Fitting a minibinder to a GNAT acetyltransferase

A site that mixes greasy and charged surfaces poses a double problem: a binder must bury the nonpolar parts without stranding charges away from water. The target here, a GNAT family acetyltransferase from Paraprevotella, offered such a mixture to a 79-residue helical minibinder. All complexes were computer models, and every binding outcome was a prediction drawn from them.

Target sequence: MEKEEMIRPLGISDMDTVLRIWKTSNLQAHSFVPSGYWERNVELVRKAMSEAEVWIYESDGRIVGFVGLAGDYIAGIFVEMECRSRGIGHALLDFLKKRHRFLLLHVYEKNSRAIAFYRREGFECRDRHVEEDTGEMEWTMAWMKENIPF

Starting binder: MDKDEFKEALLRLMQYAIKIYDKKADNKEEYSDKIRNFDKEDFESKYRKVKTKNLSYEELEEILDKFAKFFRYIRFFIN

Structure prediction before any mutation:
Amino acid sequence: MEKEEMIRPLGISDMDTVLRIWKTSNLQAHSFVPSGYWERNVELVRKAMSEAEVWIYESDGRIVGFVGLAGDYIAGIFVEMECRSRGIGHALLDFLKKRHRFLLLHVYEKNSRAIAFYRREGFECRDRHVEEDTGEMEWTMAWMKENIPF
Amino acid sequence: MDKDEFKEALLRLMQYAIKIYDKKADNKEEYSDKIRNFDKEDFESKYRKVKTKNLSYEELEEILDKFAKFFRYIRFFIN
Repeated sequence: MEKEEMIRPLGISDMDTVLRIWKTSNLQAHSFVPSGYWERNVELVRKAMSEAEVWIYESDGRIVGFVGLAGDYIAGIFVEMECRSRGIGHALLDFLKKRHRFLLLHVYEKNSRAIAFYRREGFECRDRHVEEDTGEMEWTMAWMKENIPF
Repeated sequence: MDKDEFKEALLRLMQYAIKIYDKKADNKEEYSDKIRNFDKEDFESKYRKVKTKNLSYEELEEILDKFAKFFRYIRFFIN
């Protein structure tokens, strides 16, 4: 009896589920940001996701994670809290690495778990700046596909 | 990543950021002050420099790092 794991594009019927995952993930990971910030931005994020490239990770018919892209820029990777440590984030990034030669993102400095994850995935910290909406320090991180001479 | 590939990646990112900036600048929303502080003329000057000059890898990295915070304008969740 095989489990079905797949990565597929965002569909219209998926939107409420991905917005819930987006909100709960940010509330959990970014407790240093006032919780109202995330709630106030849900509708802006809904509009942005409807215009963006979004890939869904589906496990046995359930949406358990997703990644949003704007070209080579990762707007975020989000995994259902109960499903973390199952390699879903890695699978989403591996999917992207097969399709991209360069990836860029921002991550709050206080989100040490996410920074550690991105570093394990081959991202490197580049520049750091204060994010104006929250007053929190953010890193720019980048991944560049290596040309292997062998 | 070799220099030519990095140059092309940087150009794509810069082009996308300019496009999103233009789209958002047409809206009288909460972005107006942040968008007005974005020096688009300087950004476009650097884009043309990357496109037309034979810059070193280090010079390309410096341009990426100098403009890194402005690539956030292409972030879809406005955080």

Each variant made several binder edits at once to the current lead, initially the starting design, so no outcome isolated one edit.

The first variant, Met1 to Tyr, Phe6 to Ile and Ile74 to Val, was expected to hurt binding. Position 1 lost target Arg101, Ile6 only grazed target Met144, and the shorter Val74 no longer reached target Tyr73.

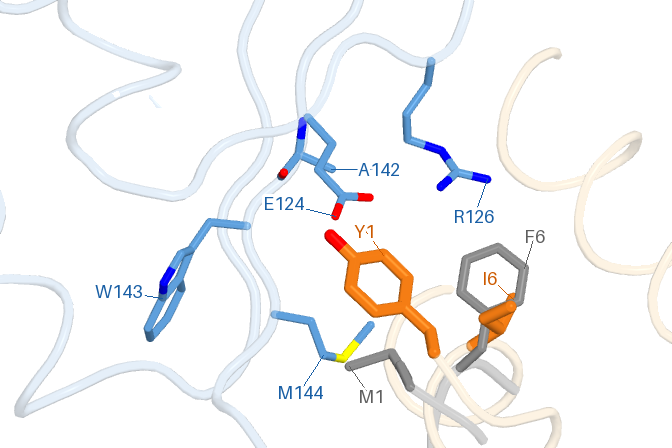
Met1 to Tyr and Phe6 to Ile near target Arg126 and Met144, with old side chains gray, new ones orange and target residues blue. The close-ups each come from a single predicted structure, whose polar contacts are dashed; the text follows the consensus of the predictions, so the two can differ.

Asp65 to Glu, Ile74 to Glu, Phe76 to Val and Ile78 to Thr were expected to hurt. The binder shifted, and position 65 traded its salt bridge with target Arg126 for a hydrogen bond to His129. Phe76 had covered a nonpolar patch including target Val45, Ala48 and Met49, which valine left, probably for lack of reach.

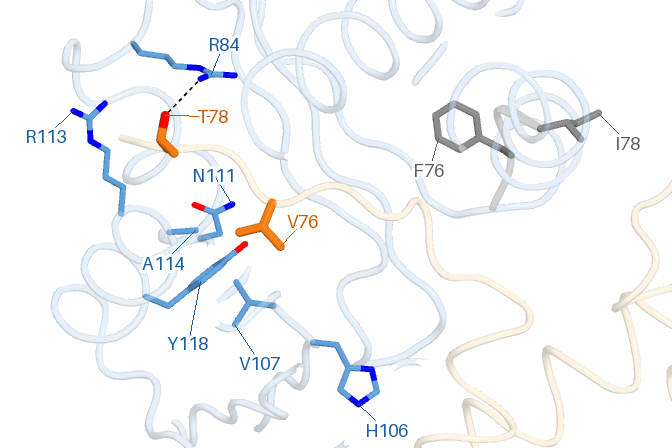
Phe76 to Val and Ile78 to Thr, old binder overlaid on the new pose, near target His106 and Asn111.

Ala9 to Pro, Lys34 to Glu, Arg72 to Gln and Phe77 to Tyr were expected to hurt badly. No reliable binding arrangement emerged, leaving the cause uncertain. Proline may have disrupted the helix beside target Phe102, while Glu34 put a negative charge where lysine had paired with target Asp133.

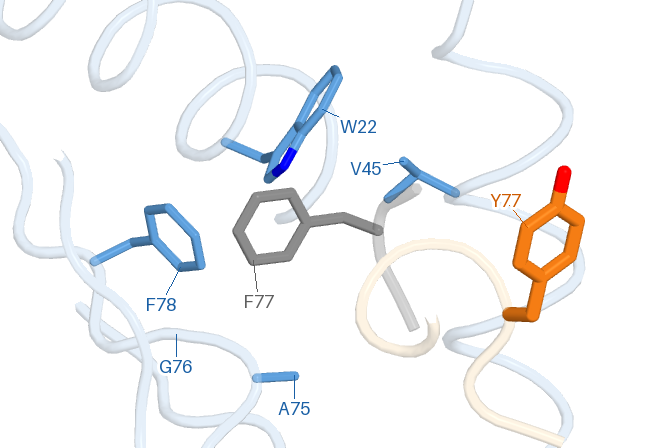
Phe77 to Tyr, overlaid on the earlier pose, near target Trp22 and Phe78.

The next variant, Phe6 to Leu, Ile20 to Tyr and Phe77 to Trp, was expected to help and became the current lead. Phe77 had rested against target Trp22; the larger indole also reached Val45, Met49, Gly68, Ala75, Gly76 and Phe78. Filling this nonpolar pocket was the likeliest benefit, since neither Leu6 nor Tyr20 held a lasting contact.

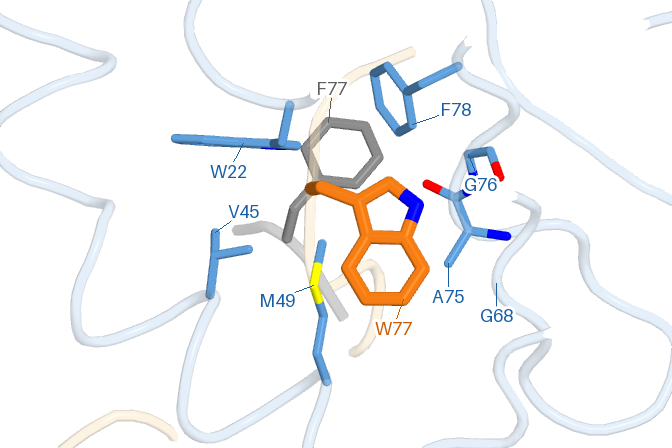
Phe77 to Trp among target Trp22, Val45, Met49 and Phe78.

Tyr31 to Phe, Glu61 to Asp, Leu64 to Ile and Arg75 to Thr were expected to make little difference and were not kept. Asp61 preserved the salt bridge to target Arg126, and position 64 moved from that arginine to Leu104. Thr75 gave up the bridge to target Glu138, suggesting that it was dispensable.

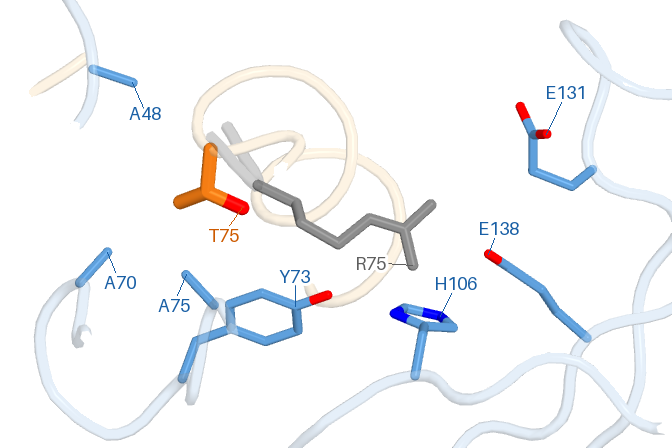
Arg75 to Thr near target Tyr73, Ala75 and Glu138.

Met1 to Leu, Ala9 to Trp, Glu29 to Arg and Arg75 to Gln were expected to hurt. Leu1 loosened against target Met144 and Gln75 lost target Glu138. Trp9 touched more of the target than alanine had, but binder Leu13 left target Phe102, so its bulk may have displaced a neighbor.

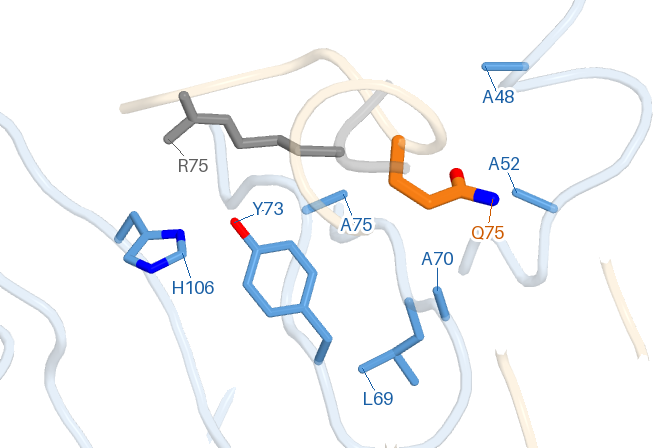
Arg75 to Gln near target Ala70, Tyr73 and Ala75.

With Leu13 to Phe, Phe71 to Trp and Trp77 to His, binding was expected to suffer greatly. The binder moved, and position 13 exchanged target Phe102 and Leu104 for Tyr73. The smaller, more polar histidine abandoned the tryptophan's pocket, plausibly the main loss.

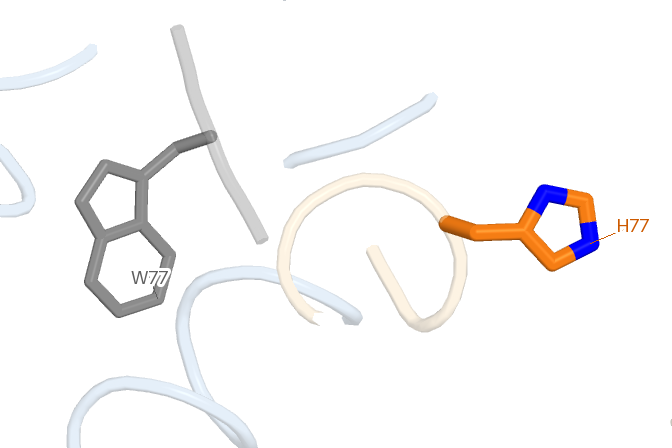
Trp77 to His, old binder overlaid on the new pose, with no target residue close enough to draw.

Arg12 to Lys, Tyr16 to Ser, Lys24 to Phe and Trp77 to Phe were expected to hurt. Lys12 kept the salt bridge to target Asp72, but Phe24 could not keep the one to Glu51. Ser16 scarcely met target Ala70 and Gly71, where tyrosine had lain, and Phe77 only brushed target Leu44 and Ala48, leaving the pocket unfilled.

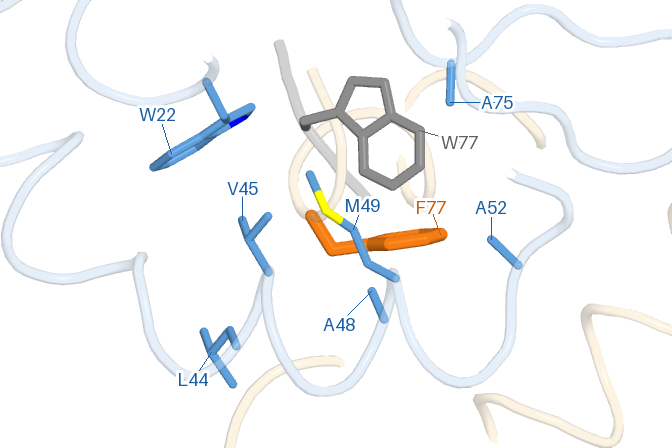
Trp77 to Phe near target Trp22, Leu44 and Ala48.

Lys34 to Arg, Glu44 to Val, Asp65 to Leu and Lys69 to Leu were expected to help, and the current lead took them all. Asp65 had bridged to target Arg126 but sat close to the negative Asp127. Leucine packed against target Asp127 and Thr140, probably relieving that repulsion. Arg34 paired with target Glu132 as well as Asp133, Leu69 stayed on target His129, and Val44 made no stable contact. Binder Arg72 also gained bonds to target Tyr108 and Glu131.

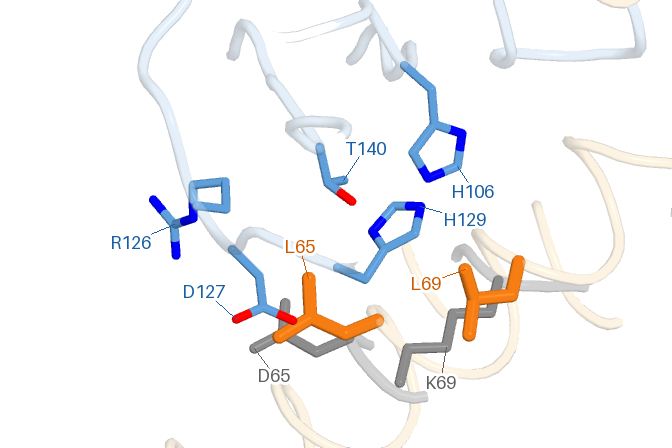
Asp65 to Leu and Lys69 to Leu near target Arg126, Asp127, His129 and Thr140.

Arg12 to Lys, Tyr16 to Thr, Tyr31 to Phe and Phe76 to Val were expected to hurt severely. Lys12 retained its salt bridge, but Thr16 hardly reached target Ala70 and Gly71, and Phe31 lacked the hydroxyl that had bonded to target Glu51. Val76 kept target Val45 while losing Met49, Ala75 and Phe78. Small branched side chains seemed poor substitutes for these rings.

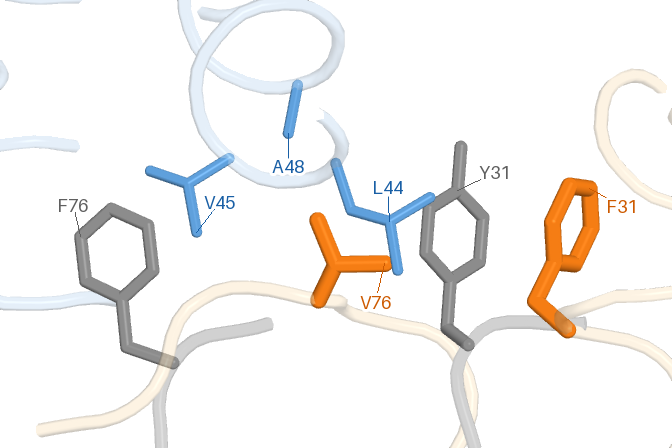
Phe76 to Val and Tyr31 to Phe, old binder overlaid on the new pose, near target Leu44, Val45 and Ala48.

Tyr31 to Arg, Glu61 to Ile, Phe71 to Gln and Asn79 to Leu were likewise expected to hurt badly. The complex could not be modeled with confidence. The edits removed the acid facing target Arg126, a ring lying on Ala70 and Tyr73, and an asparagine whose backbone bonded to His30 and Asn111; any might have mattered.

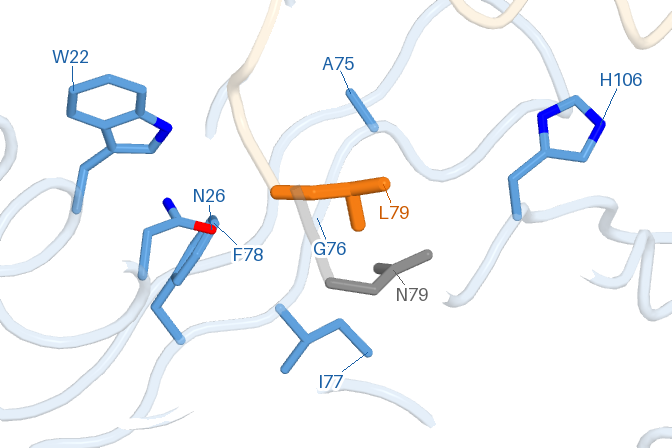
Asn79 to Leu near target Trp22, Asn26 and His106.

For Met1 to Gly, Glu30 to Arg, Phe71 to Tyr and Asn79 to Glu, the expected harm was large. Tyr71 kept the old ring's contacts, but Gly1 had no side chain to lay on target Phe102 and Met144. Glu79 lost the bonds to target His30 and Asn111, perhaps because an extra charge was hard to accommodate there.

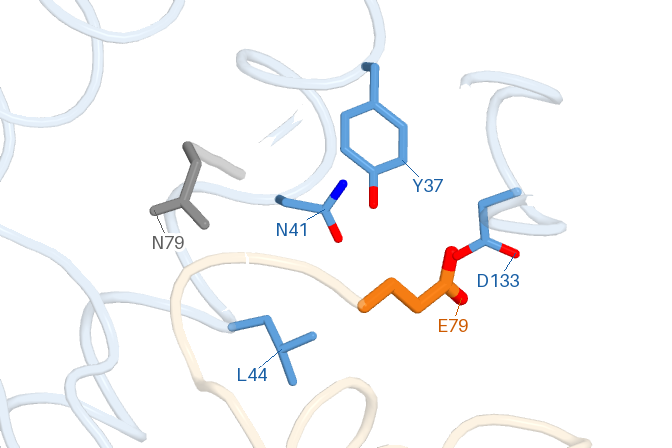
Asn79 to Glu, old binder overlaid on the new pose, near target Tyr37, Asn41 and Asp133.

Glu29 to Ser, Phe71 to Leu and Tyr73 to Lys were expected to leave binding about unchanged, and the current lead stood. Leu71 held target Tyr73 but lost Ala70, while Lys73 formed a salt bridge with target Glu132. These changes may have offset each other.

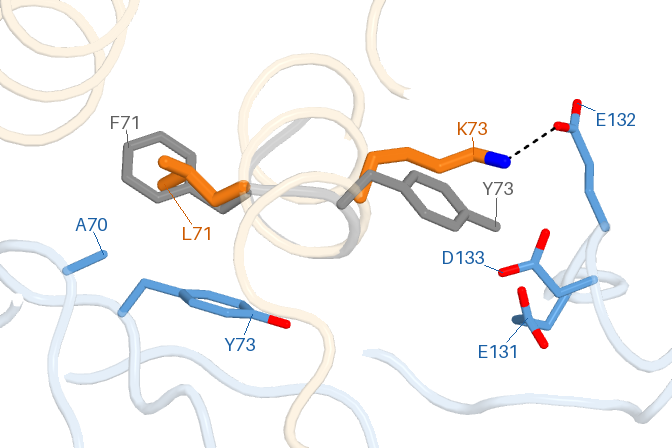
Phe71 to Leu and Tyr73 to Lys near target Ala70, Tyr73 and Glu132.

Ala9 to Leu, Leu13 to Ile, Glu61 to Tyr and Arg72 to Gln were expected to hurt greatly. The binder shifted, Ile13 left target Phe102, and Tyr61 replaced the salt bridge to target Arg126 with a hydrogen bond to its backbone. Neutral Gln72 lost arginine's bridges to target Glu131 and Glu138 and its bond to Tyr108, suggesting that this acidic patch needed a positive partner.

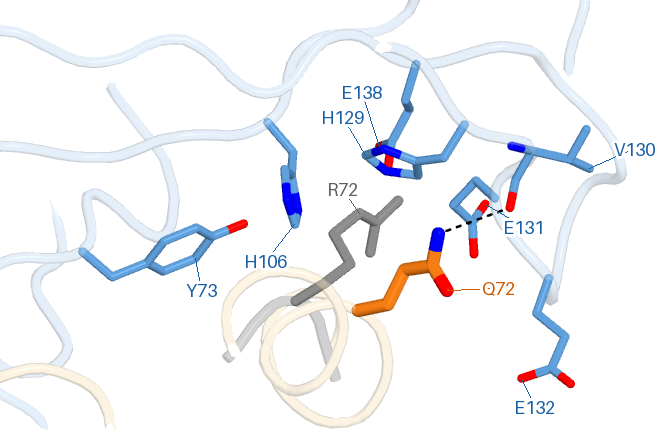
Arg72 to Gln near target His129, Glu131 and Glu138.

Glu5 to Asp, Leu64 to Val, Leu65 to Ile and Arg75 to Leu were expected to hurt. Ile65 lost target Thr140, yet Asp5 gained a salt bridge to target Arg101, Val64 added Leu104, and Leu75 swapped Ala70 for Tyr73. The contacts did not clearly explain the result.

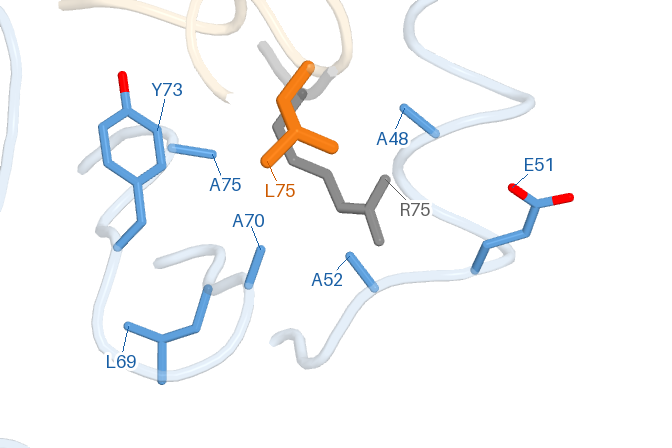
Arg75 to Leu near target Ala70, Tyr73 and Ala75.

Leu13 to Phe, Glu29 to Asp, Arg75 to Gln and Ile78 to Val were expected to help and were carried forward. Phe13 extended from target Phe102 onto Asp72, Tyr73 and Leu104, and Asp29 found a salt bridge with target Lys47. Position 78 moved from target Phe78 to His30, Trp38 and Tyr108, and formed a backbone hydrogen bond with Ala75. Gln75 made only slight contact. Both Phe13 and Gln75 had appeared in losing variants, so the accompanying edits probably mattered.

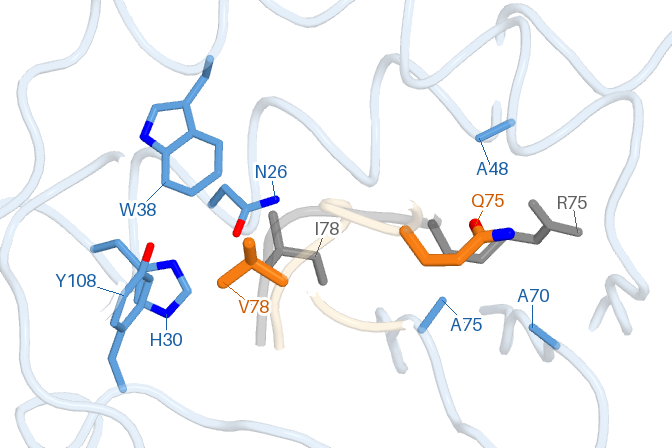
Ile78 to Val and Arg75 to Gln near target His30, Trp38, Ala75 and Tyr108.

Met1 to Leu, Glu5 to Gln, Phe13 to Leu and Phe76 to Leu were expected to hurt. Leu1 found target Phe102 and Met144, but uncharged Gln5 lost the bridge to target Arg101. Leu13 only skimmed target Tyr73 and Leu104, and Leu76 kept Leu44 without Asn41 or Val45. The broader rings apparently covered these surfaces better.

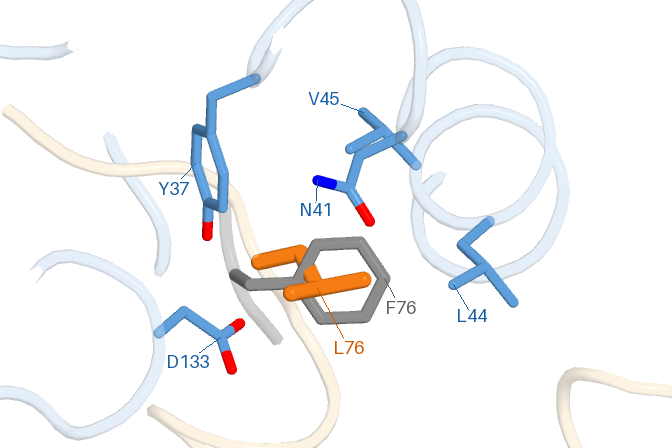
Phe76 to Leu near target Asn41, Leu44 and Val45.

The overall best design was therefore the one that introduced Phe13, Asp29, Gln75 and Val78. It was expected to bind far better than the start, with a confidently modeled interface.

Best binder: MDKDELKEALLRFMQYAIKYYDKKADNKDEYSDRIRNFDKEDFVSKYRKVKTKNLSYEELEEILLKFALFFRYIQFWVN

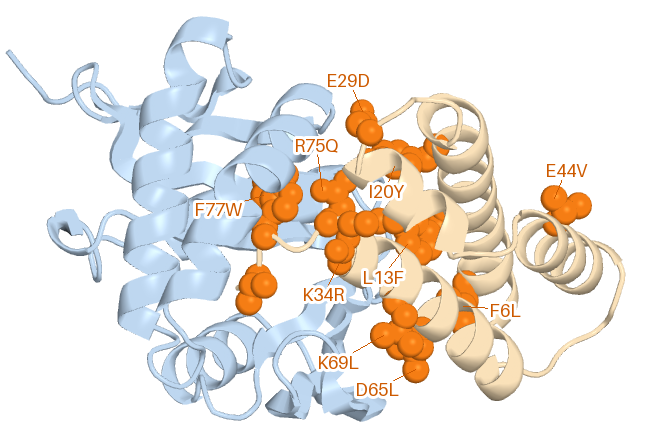
The whole final complex, target pale blue and binder pale orange, with side chains that differ from the start as orange spheres.

For this target, the predictions favored a binder tail carrying Phe76 against the target helix around Val45, Trp77 in the nonpolar pocket by Met49 and Phe78, a compact Val78, and Asn79 hydrogen bonding to target His30 and Asn111. On the binder helices, they favored small Ala9 and aromatic Phe13 over target Phe102, Tyr16 on target Ala70 and Gly71, and leucine rather than an acid at position 65, near target Asp127. Favored charges were complementary: Arg72 and Arg34 toward the target's acidic residues, and an acid at position 61 toward target Arg126. Binder position 75 did not appear to need a charge. Although edits were never tested singly, the predictions argued against shrinking the rings at binder positions 16, 76 and 77, enlarging Ala9, neutralizing Arg72, or replacing Met1 or Asn79.